Side-chain changes in a minibinder against a phage tail protein

The binder covered an exposed strand edge on a phage tail protein, together with the hydrophobic surface beside it. All structures and binding outcomes described here came from computational prediction, and none was measured.

Target sequence: MAGFEGVFPVYNLKFKIGTKGKASTPQDMQTIADMENFGIKIDGKVQDWTPMDTMGWARNLMTGKAFSVSLKGKRNVGDPGNDYVSGVAWKDGLDCSTKGEIEFPDGSKLSFDCVIDVKNIGGDDSTKVAPLEFDLKGDGKPTYTPGTSSTVESH

Starting binder, 64 residues: SKLLKALEERFTDDRFELNFTFAPGEPSSAPFQRRIADAFDDMIRLLMGEPAAEVAADAARRAQ

Predicted complex (target, then binder):
Amino acid sequence: MAGFEGVFPVYNLKFKIGTKGKASTPQDMQTIADMENFGIKIDGKVQDWTPMDTMGWARNLMTGKAFSVSLKGKRNVGDPGNDYVSGVAWKDGLDCSTKGEIEFPDGSKLSFDCVIDVKNIGGDDSTKVAPLEFDLKGDGKPTYTPGTSSTVESH
Amino acid sequence: SKLLKALEERFTDDRFELNFTFAPGEPSSAPFQRRIADAFDDMIRLLMGEPAAEVAADAARRAQ
């Protein structure tokens, strides 16, 4: 696949966070700068994912899978996404809920509601090179939007 | 211009894990870019409800 392999380098994954919490619109989504690592976890045993303790159909649509994104990098004061996530460390309760998004290099997107769980911000907020480590804990089923480039070769 | 430099994909009985590192440097090779795309596809299939054993079996066949 010359067009796919030669045109589509995988180097600009974007992790975005809604800066208006649950009320975030697509225009409120901001890329979180200076991430150095990420991990994605999907938790659930195969048997625990067999939905049939209830009416099956409703439970399958609302499965008990747990999804999270772990991000590790550096504090970047002045970056709107980085600032927003860092600021959540000082908030209570529902103020940690927002929207998350992973934009893949082919233009596809994974969009989800989440809770920000700040793990490490370097001990104090005064250092520009302090670590910033946090989880986006998914809240409900994510939505996948295929990218335009995944269909670009159809004529 | 940070690039994905390392990939770890792991299936266990009760968890799927996918880990990447970003670093500056030259673009990744085409085989590595394919591994990245396949790993994300595995993740999306699991999130959309495909059986974990089926996704893991497909991943194992790719790793031969």

The binder's second strand paired with the target's edge, with F16, L18, F20 and F22 making backbone hydrogen bonds to target I42, I40, F38 and E36, respectively. The binder's first helix laid F40, M43, I44 and L47 across a patch including target L13, F104, L110 and Y144. Each candidate carried mutations to the template, meaning the best binder so far.

With M48W adopted, the binder was predicted to hold the target far more loosely. The methionine had rested on target Y144 at the end of the helix. No reliable pose emerged with tryptophan, so crowding by the rigid ring was only a guess.

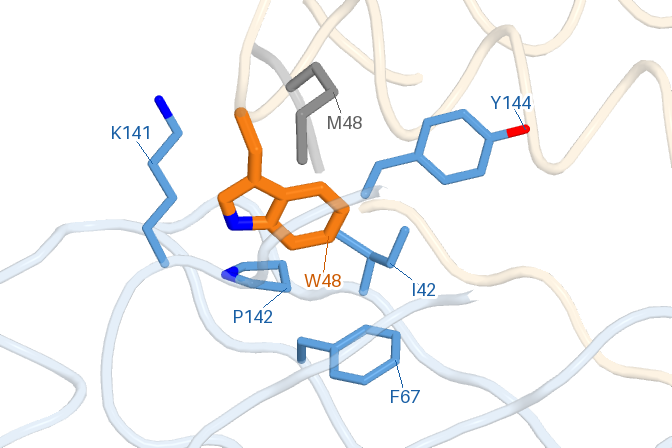
M48W near target K141, P142 and Y144, with the old side chain gray, the new one orange and target residues blue. Dashes in these pictures mark polar contacts in a single prediction; the text goes by what most predictions agree on, which may be fewer bonds.

Once F16N was in the sequence, predicted affinity was lower. Asparagine kept the backbone hydrogen bond to target I42 but lost the ring's packing against it, suggesting that this position contributed hydrophobic contact as well as strand pairing.

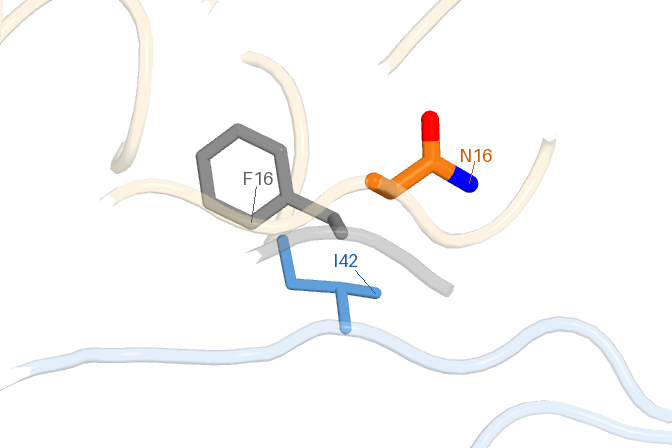
F16N beside target I42.

Against the template, E17D with G49Y was predicted to make a far poorer binder. E17 had lain against target K41, while G49, in a loop, had grazed target K65. Shortening the acid or losing glycine's flexibility could have hurt, but the complex could not be modelled with confidence.

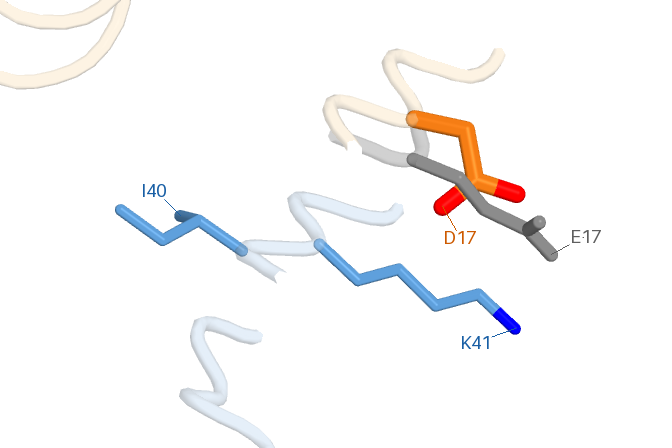
E17D beside target I40 and K41.

Introducing F16W gave tighter predicted binding. Tryptophan preserved both interactions with target I42 and also reached target I40, while binder F20 gained packing on target L13 and I40. The larger ring probably covered this hydrophobic stretch more fully, and the candidate became the template.

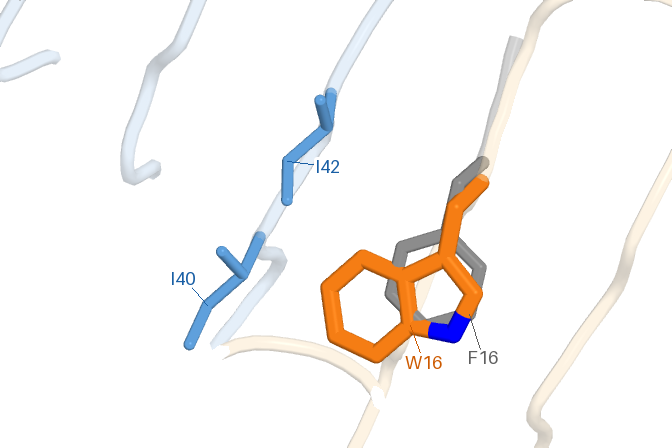
F16W beside target I40 and I42.

For the candidate combining E17L, A30K, A37L and F40L, computed affinity decreased. The pose shifted, and L37 met target F4 and F8. L40 kept target F104 but lost the phenylalanine's contacts with target Y11, L13 and I40. L17 still lay against target K41, and K30 found no lasting partner. Lost packing was a plausible cause, though no mutation could be blamed individually.

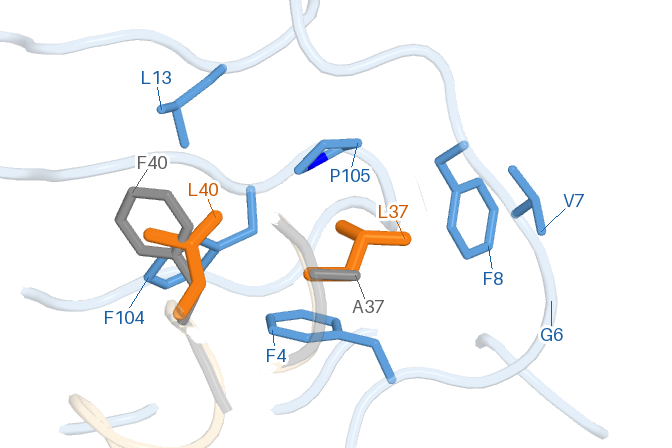
F40L and A37L near target F4, F8, L13 and F104.

With K2W adopted, the binder was modelled as binding more loosely. The lysine had only brushed target V10, whereas tryptophan settled against target E36, and binder F20 lost target I40. An aromatic ring beside an acidic side chain may have been poor compensation.

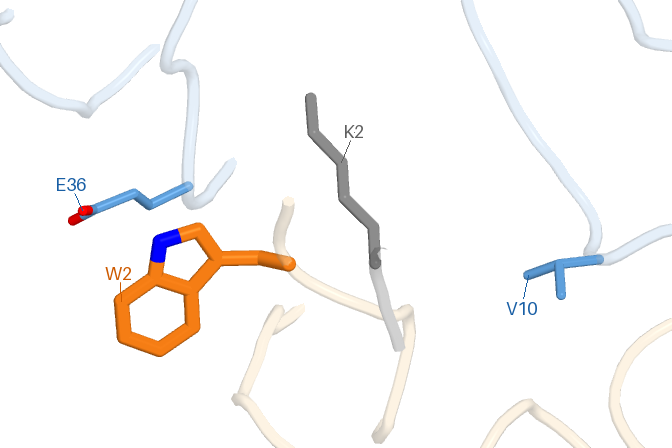
K2W near target V10 and E36.

Once F20L was in place, expected affinity was about the same, and the template was kept. Leucine retained the pairing and packing with target F38, gave up target L13, F15 and I40, and added a backbone hydrogen bond to target N37. The ring's extra reach appeared dispensable.

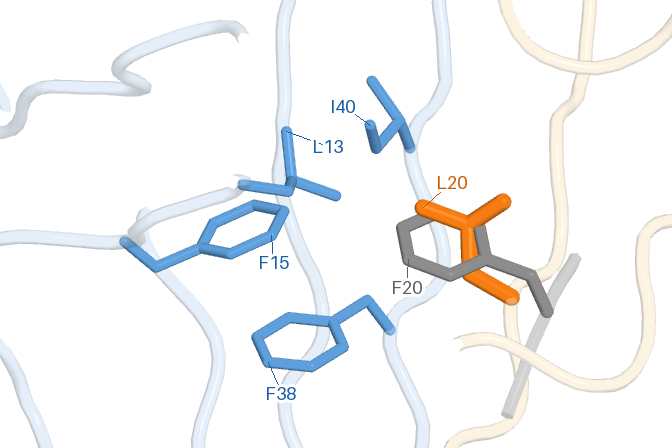
F20L among target L13, F15, F38 and I40.

Compared with the template, N19V was predicted to leave a poorer binder. Both residues merely skimmed target F38 and G39, but the pose moved, bringing the binder's helix against target G3 and F4. The local contacts did not explain the loss.

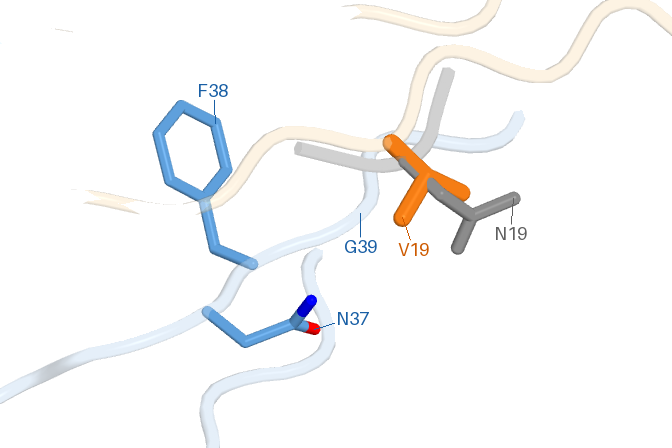
N19V beside target N37, F38 and G39.

Introducing L3Y and A52L together produced far tighter predicted binding, and both were carried forward. Neither position, one in the binder's first strand and the other in its second helix, touched the target consistently before or after. The pose shifted, with binder M43 gaining target L110 and binder M48 leaving target Y144. An indirect effect on the binder's fold or seating seemed likely, but the two contributions could not be separated.

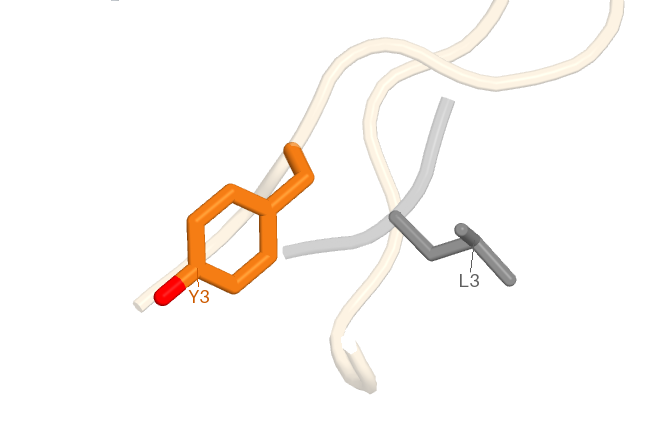
L3Y, with no target residue close enough to draw.

With K2I, E17D, F20L and L46M combined, computed affinity fell steeply. D17 lost the packing against target K41, and L20 lost target L13 and F15. M46 kept the leucine's contacts, and I2 stayed peripheral. Since F20L alone had been neutral earlier, the shortened acid was a suspect, though not isolated.

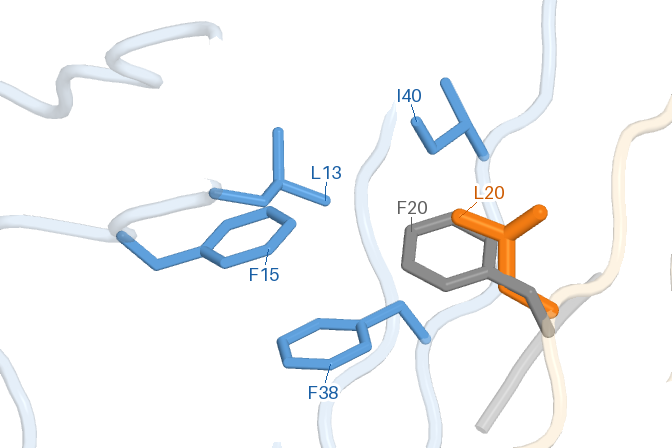
F20L near target L13, F15, F38 and I40.

With L4E, R15D, F20M and F40N adopted, predicted binding was far looser. D15 lost the arginine's salt bridge to target D43, M20 exchanged target L13 and F15 for Y11, and N40 lost target L13 and I40 as the pose shifted. E4 made no lasting contact. Losing a charge pair while putting an amide on a hydrophobic patch could have compounded the damage.

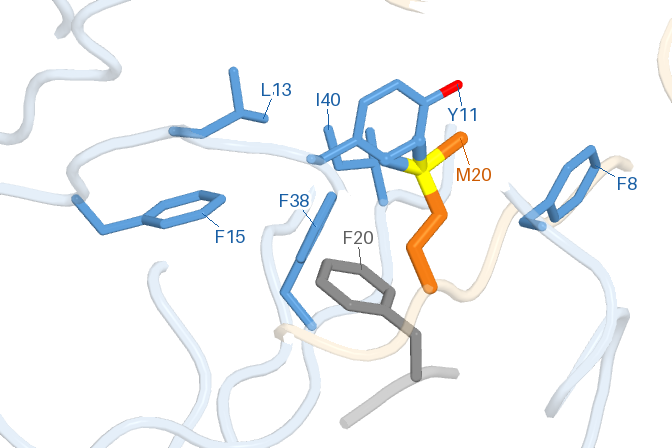
F20M near target Y11, L13, F15 and F38.

Once E17D and L18V were in the sequence, predicted affinity was far lower. D17 still touched target K41, and V18 added packing on target I40. However, binder R15 lost its salt bridge and F20 lost target L13 and F15, hinting at a disturbance along the strand.

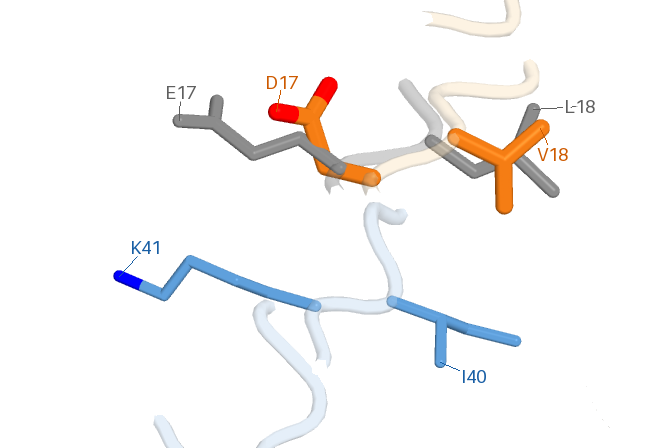
L18V and E17D beside target I40 and K41.

Against the template, F40S was predicted to make a far poorer binder. The ring had spanned target L13, I40 and F104, while serine scarcely reached F104, probably leaving that hydrophobic surface poorly filled.

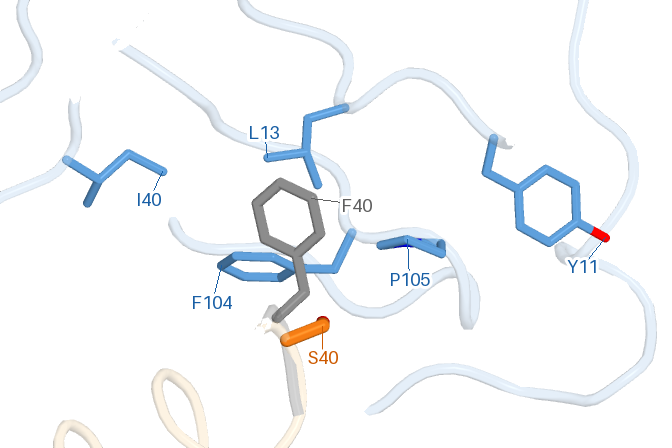
F40S near target L13, I40 and F104.

Introducing L4V, W16F, F20L and F40L gave tighter predicted binding and a new template. V4 brushed target Y11, F16 gave up target I40, L20 held target F38, and L40 lay against target Y11, L13 and F104. Binder N19, L20 and T21 all gained hydrogen bonds to target N37. The smaller side chains may have fitted better as a set.

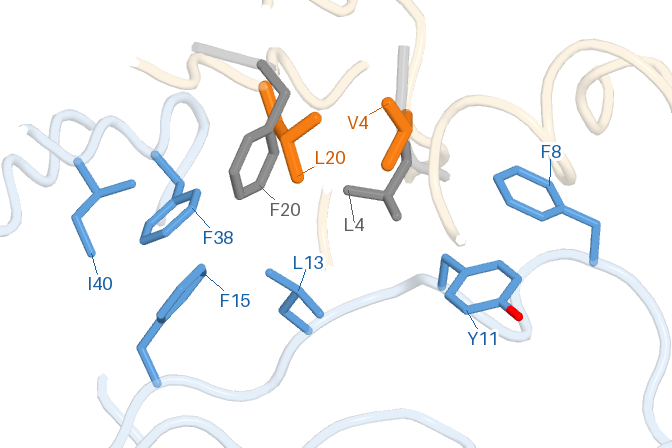
F20L and L4V near target Y11, L13 and F38.

For L18V, R34G, A37I and L46F together, computed affinity decreased. V18 and F46 added packing on target I40 and K65, respectively, but I37 lost the alanine's contact with target Y11. Position 34 stayed off the interface, where glycine may have destabilized the helix.

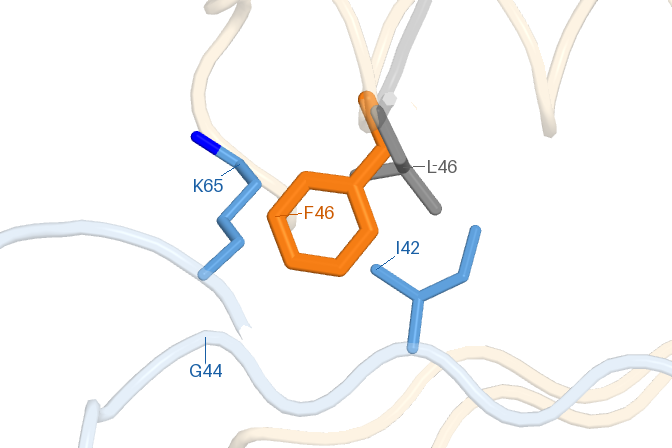
L46F near target I42, G44 and K65.

With K2Y, S28P, A37S and L52F adopted, the binder was expected to bind much as before, so the template stood. F52 reached target I42, D43, G44 and K65, while Y2 lost a salt bridge to target E36 and S37 left target Y11. P28 made no lasting contact. Gains and losses may have cancelled.

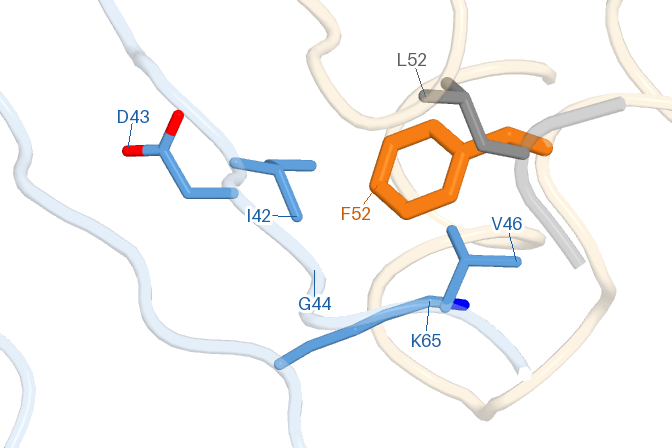
L52F near target I42, D43, G44 and K65.

Once L46F alone was in place, predicted affinity was essentially unchanged, and the mutation was not kept. The ring retained target I42 and added K65, but binder M43 lost target F38 and L47 lost target I40, perhaps offsetting that gain.

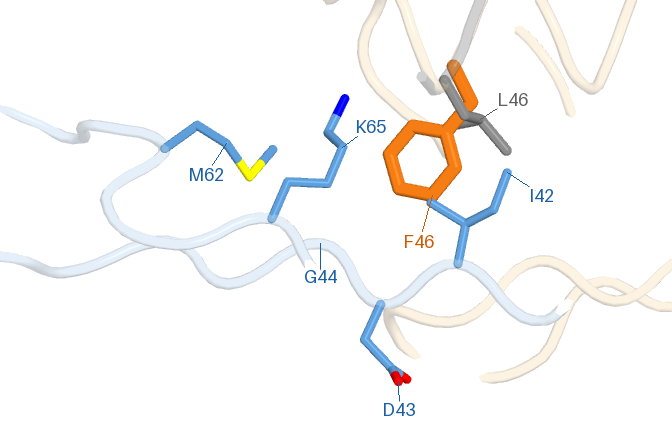
L46F beside target I42, M62 and K65.

The best design carried L3Y, L4V, F20L, F40L and A52L, with position 16 back at phenylalanine. It had a confidently modelled interface and was predicted to bind far better than the start.

Final binder: SKYVKALEERFTDDRFELNLTFAPGEPSSAPFQRRIADALDDMIRLLMGEPLAEVAADAARRAQ

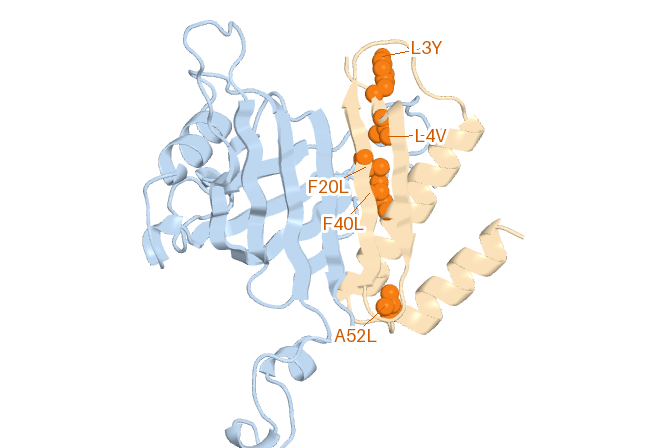
The final complex, with the target pale blue, the binder pale orange and side chains that differ from the start as orange spheres.

The predictions favored a binder strand paired along target E36 to G44, with an aromatic residue at 16, phenylalanine or leucine at 20, F22 against target L13 and F38, and R15 facing target D43. On the binder's first helix they favored a substantial hydrophobic side chain at 40, alongside M43, I44 and L47. Binder Y3 and L52 helped as a pair, and leucine at 40 appeared in a gain only together with other reductions in size. The predictions disfavored asparagine at 16, valine at 19, tryptophan at 2 or 48, and small polar residues at 40. Every candidate with aspartate at 17 was also predicted to bind far more weakly, although that mutation was never tested alone.